The surface this binder covers is a mix of textures: loops rich in proline, the edges of a few strands, and helix ends where greasy side chains sit beside charged ones. It belongs to the target, an oxidoreductase molybdopterin-binding domain-containing protein, possibly one domain of a longer chain. The binder is a 70-residue minibinder that lays two helices and the loop between them across that surface.

No assay stands behind what follows: the structures are computed, and so is every effect on binding.

Target sequence: MTAPPSLTQPIELVTDGSTTLGASTLASLPTRERTFEIVCASGDRYAAVWAGVPIVALLEHASVPPETTHLLVESDVGYRVCVPITRALEGLLAFARDGETLATLERFDTRFVGPEIGGPKAVKDVVRLETATLPPGVDPDSYEELWPEE

Starting binder sequence: RRRRRRRRRRRAMREFRELQREYIEMLRRMLRLYLGDYDPDAVDPETRREFQELAREYMEAREEMRRARR

Predicted complex (target, then binder):
Amino acid sequence: MTAPPSLTQPIELVTDGSTTLGASTLASLPTRERTFEIVCASGDRYAAVWAGVPIVALLEHASVPPETTHLLVESDVGYRVCVPITRALEGLLAFARDGETLATLERFDTRFVGPEIGGPKAVKDVVRLETATLPPGVDPDSYEELWPEE
Amino acid sequence: RRRRRRRRRRRAMREFRELQREYIEMLRRMLRLYLGDYDPDAVDPETRREFQELAREYMEAREEMRRARR
């Protein structure tokens, strides 16, 4: 069976336990196309049609704790952001943009995208999703690992 | 004095647990709805707004409960 690869890098799902989705499971997940605007750190904006796996389809393979408020999204190099669950559940882990794979267009294979997800939070090469329950008044940024330019 | 303070705490706890139950049910509902078609735009916009509002209220209530110490 030959299908276009969608997500090939394993994804770790961390909730009250941990599970890892391997490449064969990831290839079986639904894909969707949605238009999102990315606001880059420079302030530039662009809208594109993204193709990817819905975040909810990934999370279906884990037990999302009933009081979850945020999702931590982490790259293969440890860059990590904290996103409200209300936004994350409407997002995609994208592998293509405007009909072309990210691997062809860019120096990364996947990207987390979604409504009102700004460019710094649109994490590239995602390998880990972690659920979190944060109280209000805790800055979600305090759960992040960001680095300056490399 | 202490009785009045305890009664107010019990009422606040009941209100918090009610809000918590509502949030838990809403998150479960939204997970089901988004999984149905994998299309958030197919979900009624008012339901999506209720989720956002309830999530905010729940996070505020959690912080208030955490700060409510003797």
């Amino acid at each position: 069976m030959t299908a276009p690869p969608s997500l090939t890098q394993p994804i770790e799902l961390v909730t009250d336990g941990s599970t890892t989705l391997g490449a064969s499971t990831l290839a079986s997940l639904p894909t969707r196309e949605r238009t999102f605007e990315i606001v880059c750190a420079s302030g530039d904006r662009y809208a594109a049609v993204w193709a990817g796996v819905p975040i909810v389809a990934l999370l279906e393979h884990a037990s999302v704790p009933p009081e979850t408020t945020h999702l931590l999204v982490e790259s293969d190099v440890g860059y990590r952001v904290c996103v409200p669950i209300t936004r994350a559940l409407e997002g995609l882990l994208a592998f293509a943009r405007d009909g072309e794979t990210l691997a062809t267009l860019e120096r990364f294979d996947t990207r987390f995208v979604g409504p009102e997800i700004g460019g710094p939070k649109a994490v590239k090469d995602v390998v880990r999703l972690e659920t979190a329950t944060l109280p209000p008044g805790v800055d979600p940024d305090s759960y992040e690992e960001l680095w300056p330019e490399e | 004095r202490r009785r009045r303070r305890r009664r107010r705490r019990r009422r606040a706890m009941r209100e918090f647990r009610e809000l918590q139950r509502e949030y838990i049910e809403m998150l479960r509902r939204m997970l089901r709805l988004y999984l149905g078609d994998y299309d958030p735009d197919a979900v009624d916009p008012e339901t999506r707004r209720e989720f956002q509002e309830l999530a905010r209220e729940y996070m505020e209530a959690r912080e208030e409960m955490r700060r409510a110490r003797r």

In the starting model, the binder's helix 1 runs over target residues Val64 to Thr68 and Leu89. Its loop reaches Pro30, Arg32 and Arg34, and its helix 2 covers Thr86, Thr69 and Pro136. Each round makes one or two substitutions in the incumbent, meaning the best design so far. A substitution is carried forward only if the new design is predicted to beat it.

## Round 1: Leu27Met and Glu60Asp

What is the expected effect on binding of Leu27Met in helix 1 together with Glu60Asp in helix 2?

Result: No real effect is expected, so the starting design remains the incumbent. Leu27 packs on the target's Thr68, while Met27 reaches Pro66, Ile85 and Leu89 instead. Residue 60 has no steady contact either way. Elsewhere, binder residues Gln20 and Tyr58 lose their hydrogen bonds to the target's Glu67, which may offset the added greasy contact.

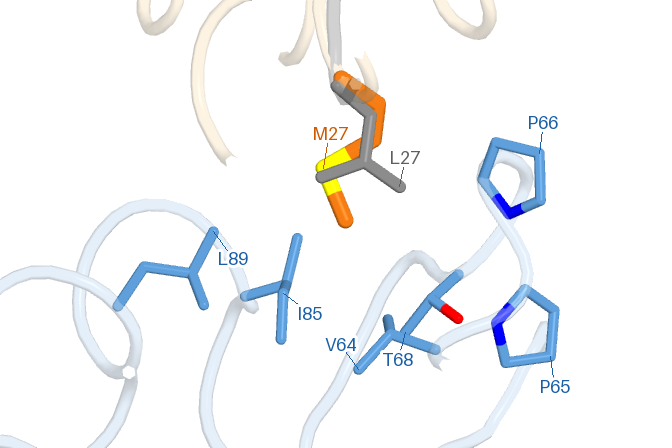
Leu27Met, with the old side chain in gray, the new one in orange, and target residues including Pro66, Ile85 and Leu89 in blue. Throughout, dashed lines are the polar contacts of just the one model drawn; the text counts only contacts that most of the models share.

## Round 2: Leu35Ala and Gly36Gln

Is there a predicted binding penalty from Leu35Ala and Gly36Gln, neighbors at the end of helix 1?

Result: None; the pair is a predicted bonus, and the design carrying both becomes the incumbent. Leu35 packs on the target's Val56 and Glu60, and Ala35 keeps only Glu60. Gln36 makes no steady contact. Nearby, the binder's Tyr38 now packs on Glu60 too, and its Arg48 no longer crowds the like-charged Arg34 of the target. A smaller residue 35 may leave Tyr38 more room, but the two substitutions came together, so neither can be credited alone.

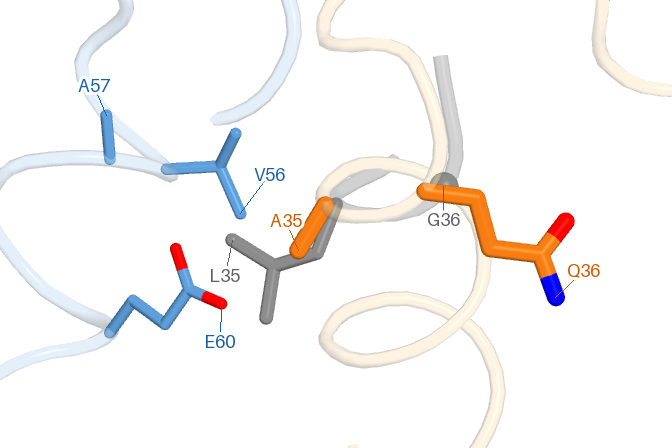
Leu35Ala and Gly36Gln beside target residues Val56, Ala57 and Glu60.

## Round 3: Arg62Ile

Is Arg62Ile, in helix 2, predicted to favor or disfavor binding to the target?

Result: It is predicted to do neither, and the incumbent stands. Arg62 hydrogen-bonds to the backbone of the target's Leu134 and packs on Pro136. Ile62 gives up that bond and packs on Pro135. The binder's Tyr58 also loses its hydrogen bond to Glu67. Greasy packing against proline probably makes up for some of the lost polar contact.

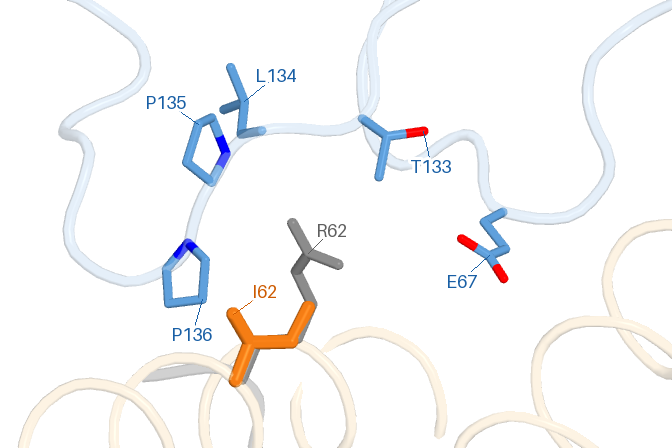
Arg62Ile near the target's Leu134, Pro135 and Pro136.

## Round 4: Gln52Glu

Is a design with Gln52Glu, in helix 2, predicted to be a weaker binder than the incumbent, or a stronger one?

Result: Probably neither; the two are modelled as roughly equal, and Gln52 stays. Gln52 only grazes the target's Thr86. Glu52 packs on it properly and forms a salt bridge with Arg87, but it also sits close to Glu90, another negative charge. The contacts look richer, yet a negative charge at this spot seems to earn little overall.

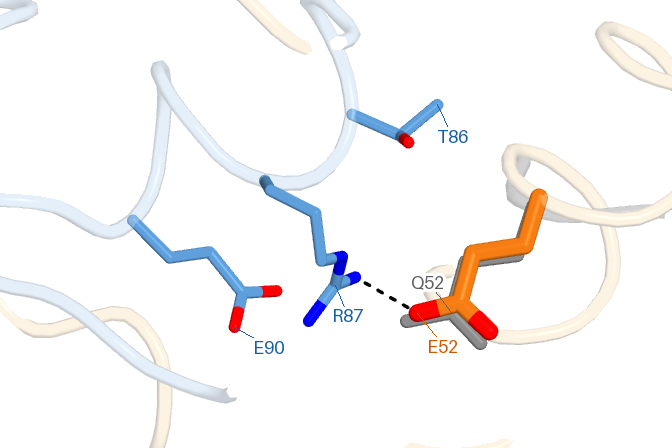
Gln52Glu beside the target's Thr86, Arg87 and Glu90.

## Round 5: Tyr58Arg

Is Tyr58Arg, in helix 2, worth pursuing for binding?

Result: Not on this prediction, which leaves binding unchanged and the incumbent in place. Tyr58 hydrogen-bonds to the target's Glu67 and packs on Thr69. Arg58 makes only loose contact with Glu67, Thr69 and Thr133. That looks like a loss, but arginine's positive charge suits the acidic Glu67 and may compensate.

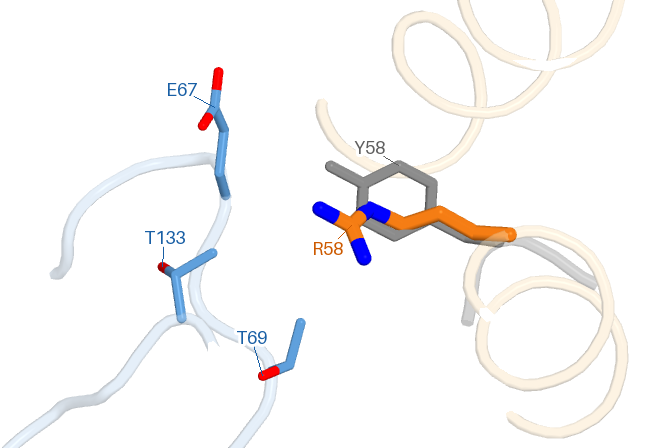
Tyr58Arg near the target's Glu67, Thr69 and Thr133.

## Round 6: Ile24Thr and Leu31Met

What is the expected effect on binding of Ile24Thr and Leu31Met, both in helix 1?

Result: No clear change is predicted, and the incumbent is kept. Thr24 holds the same target neighbors as Ile24, Pro66 and Glu67. Met31 keeps Leu31's packing on Val64 and Leu89 and adds Leu59. The binder's Tyr58 loses its hydrogen bond to Glu67. With the main packing preserved, a near tie is unsurprising.

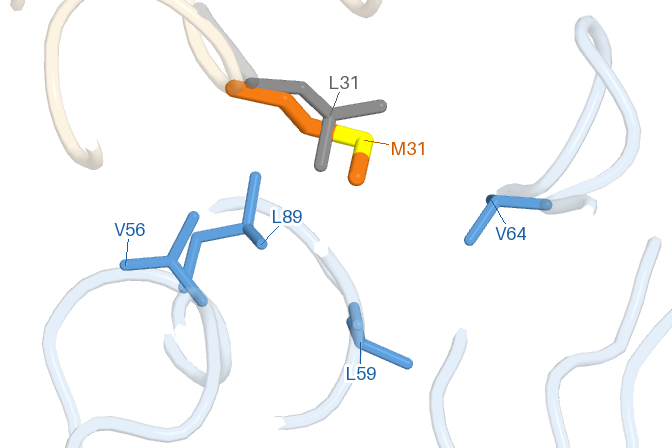
Leu31Met among the target's Leu59, Val64 and Leu89.

## Round 7: Pro40Gln and Arg48Lys

Do Pro40Gln, in the loop, and Arg48Lys, in helix 2, carry any predicted binding penalty?

Result: None is predicted, and no bonus either, so neither is adopted. Gln40 packs on the target's Arg34 and Glu90, just as Pro40 does. Lys48 keeps the salt bridge with Glu90, though it also comes near the like-charged Arg34. The binder's Tyr34 loses its hydrogen bond to Glu90, and its Tyr58 loses its packing on Thr69. Keeping the positive charge at 48 probably preserves most of what matters there.

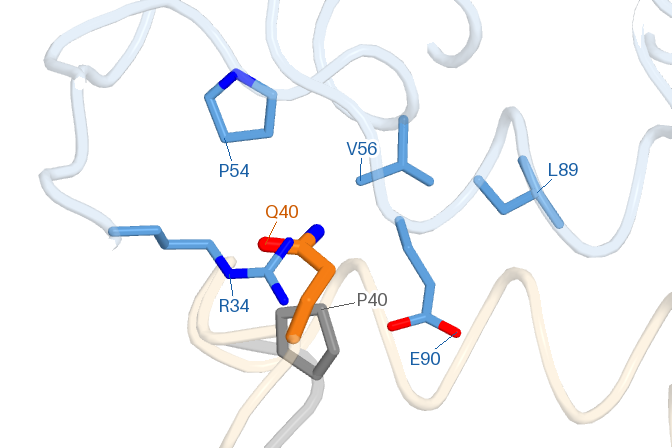
Pro40Gln beside the target's Arg34 and Glu90.

## Round 8: Leu27Ile

Is Leu27Ile, a second look at this helix 1 position, predicted to favor or disfavor binding?

Result: Neither, by prediction; Leu27 remains in the incumbent. The contact moves from the target's Thr68 to Ile85, and the binder's Tyr58 loses its contacts with Glu67 and Thr69. Leucine and isoleucine are similar in size and greasiness, which may be why the swap is tolerated.

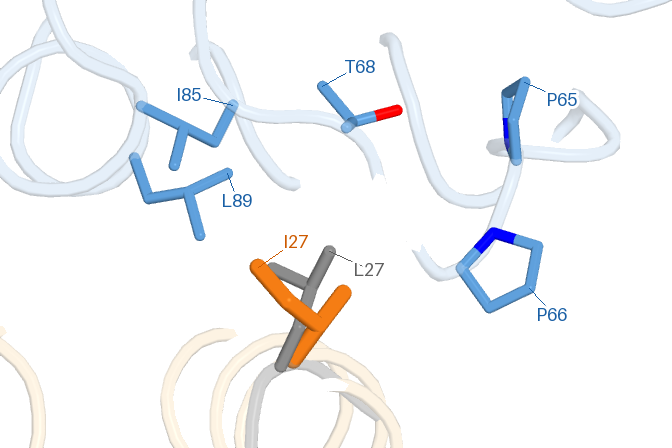
Leu27Ile near the target's Thr68 and Ile85.

## Round 9: Arg70Leu

Is Arg70Leu, at the binder's last residue, predicted to give a weaker binder than the incumbent, or a stronger one?

Result: The prediction is about the same, so the incumbent is unchanged. Neither Arg70 nor Leu70 has a steady contact with the target. The binder's Tyr58 loses its packing on Thr69, but little else shifts. A residue that doesn't touch the target probably has little direct influence on binding.

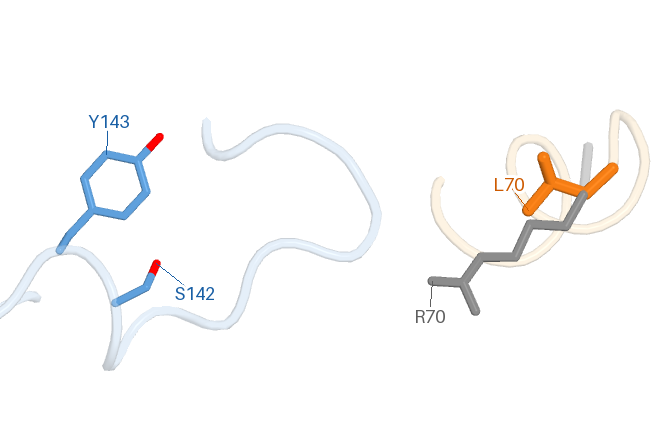
Arg70Leu, with the target's Ser142 and Tyr143 nearby.

## Round 10: Arg62Tyr and Arg66Leu

Are Arg62Tyr and Arg66Leu, both in helix 2, worth pursuing for binding?

Result: Not for binding, which is modelled as unchanged; both arginines stay. Tyr62 trades the hydrogen bond to Leu134's backbone and the packing on Pro136 for packing on the target's Pro135, much as Ile62 does. Leu66 loses Arg66's contact with Pro136. The binder's Tyr23 gains packing on Thr69, while its Tyr58 loses the hydrogen bond to Glu67. These gains and losses may roughly cancel.

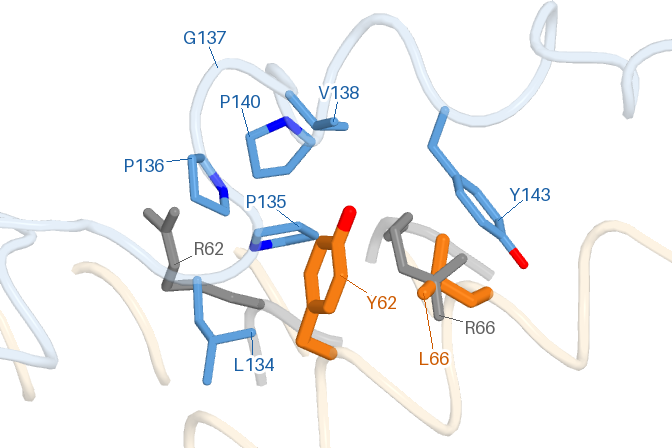
Arg62Tyr and Arg66Leu near the target's Leu134, Pro135 and Pro136.

## Round 11: Arg70Met

What is the expected effect on binding of Arg70Met, back at the end of the chain?

Result: Essentially none is expected, and the incumbent carries on. Like arginine and leucine before it, Met70 finds no steady contact with the target, which fits the predicted tie.

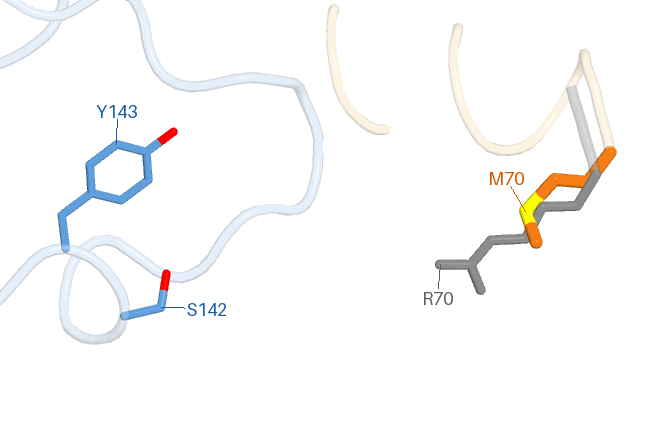
Arg70Met, with the target's Ser142 and Tyr143 nearby.

## Round 12: Ala55His

Is there any predicted binding penalty from Ala55His, in helix 2?

Result: None; it is a predicted gain, and His55 joins the incumbent. Ala55 just brushes the target's Thr86. His55 packs on both Thr86 and Thr69 and hydrogen-bonds to Thr69's backbone. This substitution came alone, so the predicted improvement is its own. A larger, polar ring probably uses space that alanine leaves empty.

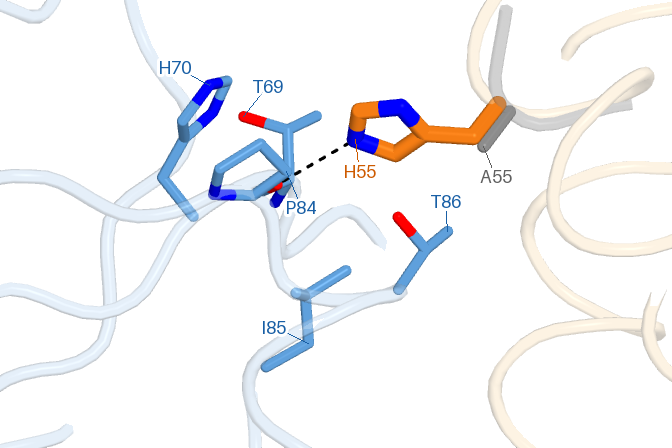
Ala55His reaching the target's Thr69 and Thr86.

## Round 13: Ile24Thr and Gln52Arg

Are Ile24Thr, in helix 1, and Gln52Arg, in helix 2, predicted to favor or disfavor binding?

Result: The prediction says neither, and the incumbent holds. Thr24 again keeps Pro66 and Glu67 of the target. Arg52 keeps Gln52's packing on Thr86 and adds a salt bridge with Glu90. The binder's Leu27 gains packing on Pro66, but its Tyr58 loses the hydrogen bond to Glu67. As with Glu52, an extra salt bridge brings no visible benefit.

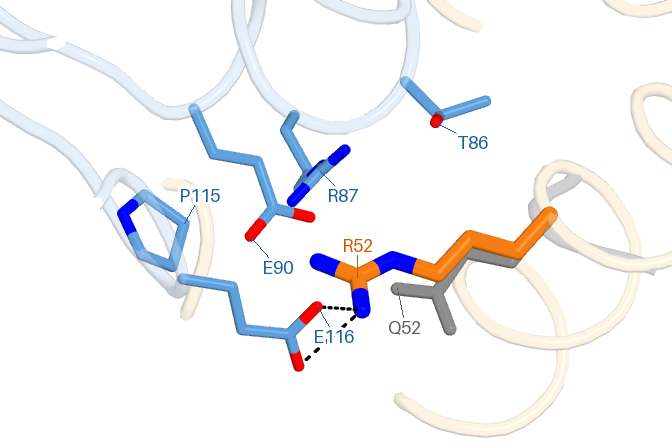
Gln52Arg beside the target's Thr86 and Glu90.

## Round 14: Tyr38Glu and Arg66Asn

Is a design with Tyr38Glu, in the loop, and Arg66Asn, in helix 2, predicted to be a weaker binder than the incumbent, or a stronger one?

Result: A weaker one is predicted, so both are dropped. Tyr38 packs on the target's Pro30, Arg32, Pro54, Val56, Ala57 and Glu60, and hydrogen-bonds to Glu60. Glu38 keeps only Arg32, through a salt bridge and a hydrogen bond from its own backbone. Asn66 still packs on Pro136. Losing the broad aromatic contact is the likelier cause, though the pairing leaves that unproven.

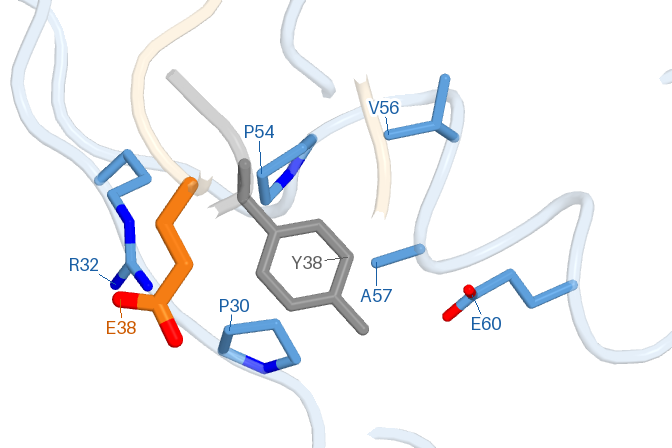
Tyr38Glu among the target's Pro30, Arg32, Val56 and Glu60.

## Round 15: Tyr23Phe and Ile24Thr

Are Tyr23Phe and Ile24Thr, side by side in helix 1, worth pursuing for binding?

Result: No; the pair is predicted to bind worse, and the incumbent stays. Tyr23 packs on the target's Glu67, Thr68 and Thr69 and hydrogen-bonds to Thr68's backbone. Phe23, which lacks the hydroxyl, packs only on Thr68. Thr24 keeps its usual contacts and came through two earlier pairings without a predicted loss. Suspicion therefore falls on Tyr23Phe, though it was never tried alone.

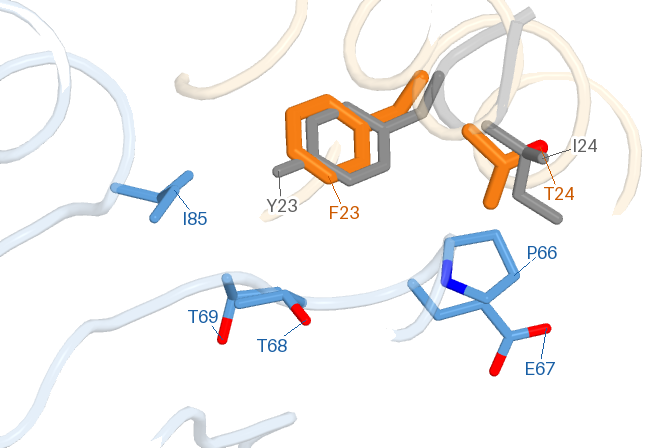
Tyr23Phe and Ile24Thr near the target's Pro66, Glu67 and Thr68.

## Round 16: Leu27Pro and Glu63Asn

What is the expected effect on binding of Leu27Pro, in helix 1, with Glu63Asn, in helix 2?

Result: A large loss of binding is expected, and the incumbent is kept. Leu27 packs on the target's Thr68 and Ile85, and Glu63 hydrogen-bonds to Gly137's backbone. With both changed, the model can no longer place the binder on the target with any confidence, so there are no new contacts to read. Proline tends to break helices and is the likelier culprit, but Glu63Asn can't be cleared.

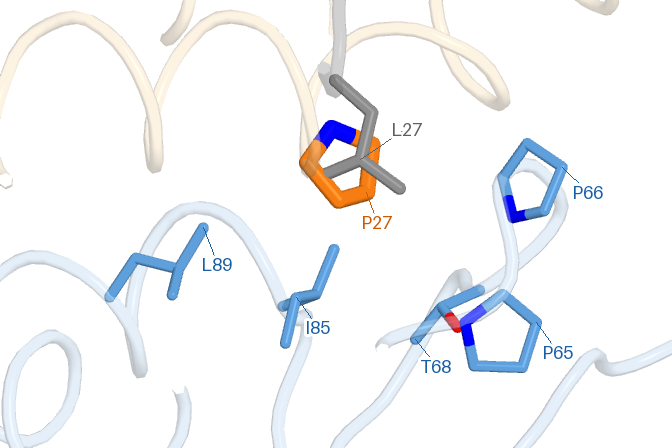
Leu27Pro, with the target's Thr68 and Ile85 nearby.

## Round 17: Gln52Arg

Is there any predicted binding penalty from Gln52Arg on its own?

Result: None is predicted, and no bonus, so Gln52 stays. Arg52 packs on the target's Thr86 and forms a salt bridge with Glu90, as it does alongside Thr24. Glutamate and arginine both find an opposite charge here, and neither is predicted to improve on glutamine.

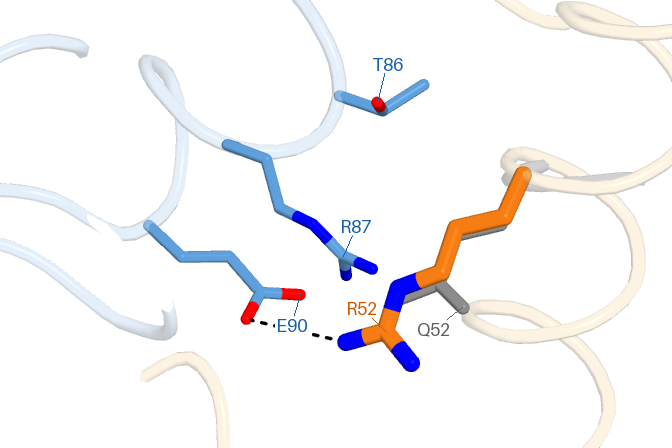
Gln52Arg beside the target's Thr86, Arg87 and Glu90.

## The best design

The overall best is the incumbent from round 12, carrying Leu35Ala, Gly36Gln and Ala55His. It is predicted to bind far better than the starting design.

Final binder sequence: RRRRRRRRRRRAMREFRELQREYIEMLRRMLRLYAQDYDPDAVDPETRREFQELHREYMEAREEMRRARR

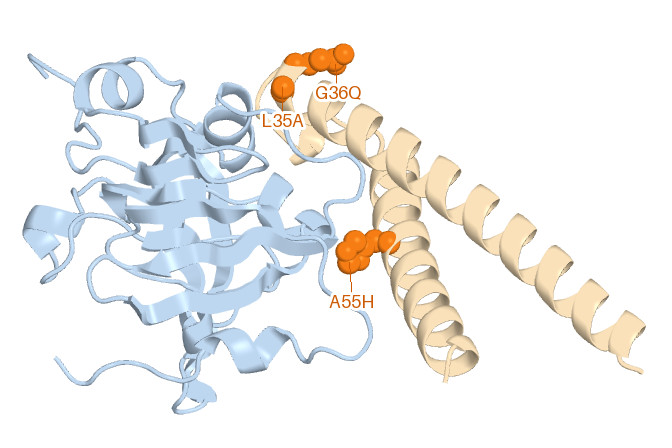
The whole modelled complex, with the target in pale blue, the binder in pale orange, and the side chains that differ from the start as orange spheres.

## What this target wants from a binder

The predictions favor a tyrosine at binder position 38, where a broad aromatic ring covers the target's Pro30, Pro54, Val56 and Ala57 and the side chain also hydrogen-bonds to Glu60. They also favor tyrosine at 23, beside Thr68. Both lessons rest on paired substitutions, so they are likely rather than settled.

The clearest single lesson is position 55, where histidine is predicted to help by filling space beside Thr69 and Thr86 and adding a hydrogen bond. Alanine at 35 with glutamine at 36 is also a predicted gain, but only as a pair.

Along helix 1, positions 27 and 31 appear to want greasy side chains facing Thr68, Ile85, Val64 and Leu89, and the exact shape seems flexible. Position 48 suits a positive charge facing Glu90, whether arginine or lysine. Position 62 tolerates arginine, isoleucine or tyrosine near the proline-rich loop. Tyr34, Phe51 and Met59 also touch the target but were never varied, so their importance is untested.

What the predictions advise against is proline in the middle of helix 1 and trading the ring at 38 for a charged side chain, though each was seen only alongside a second substitution. Two other moves look unrewarding: adding charge at 52, where new salt bridges bring no predicted gain, and changing residue 70, which doesn't reach the target.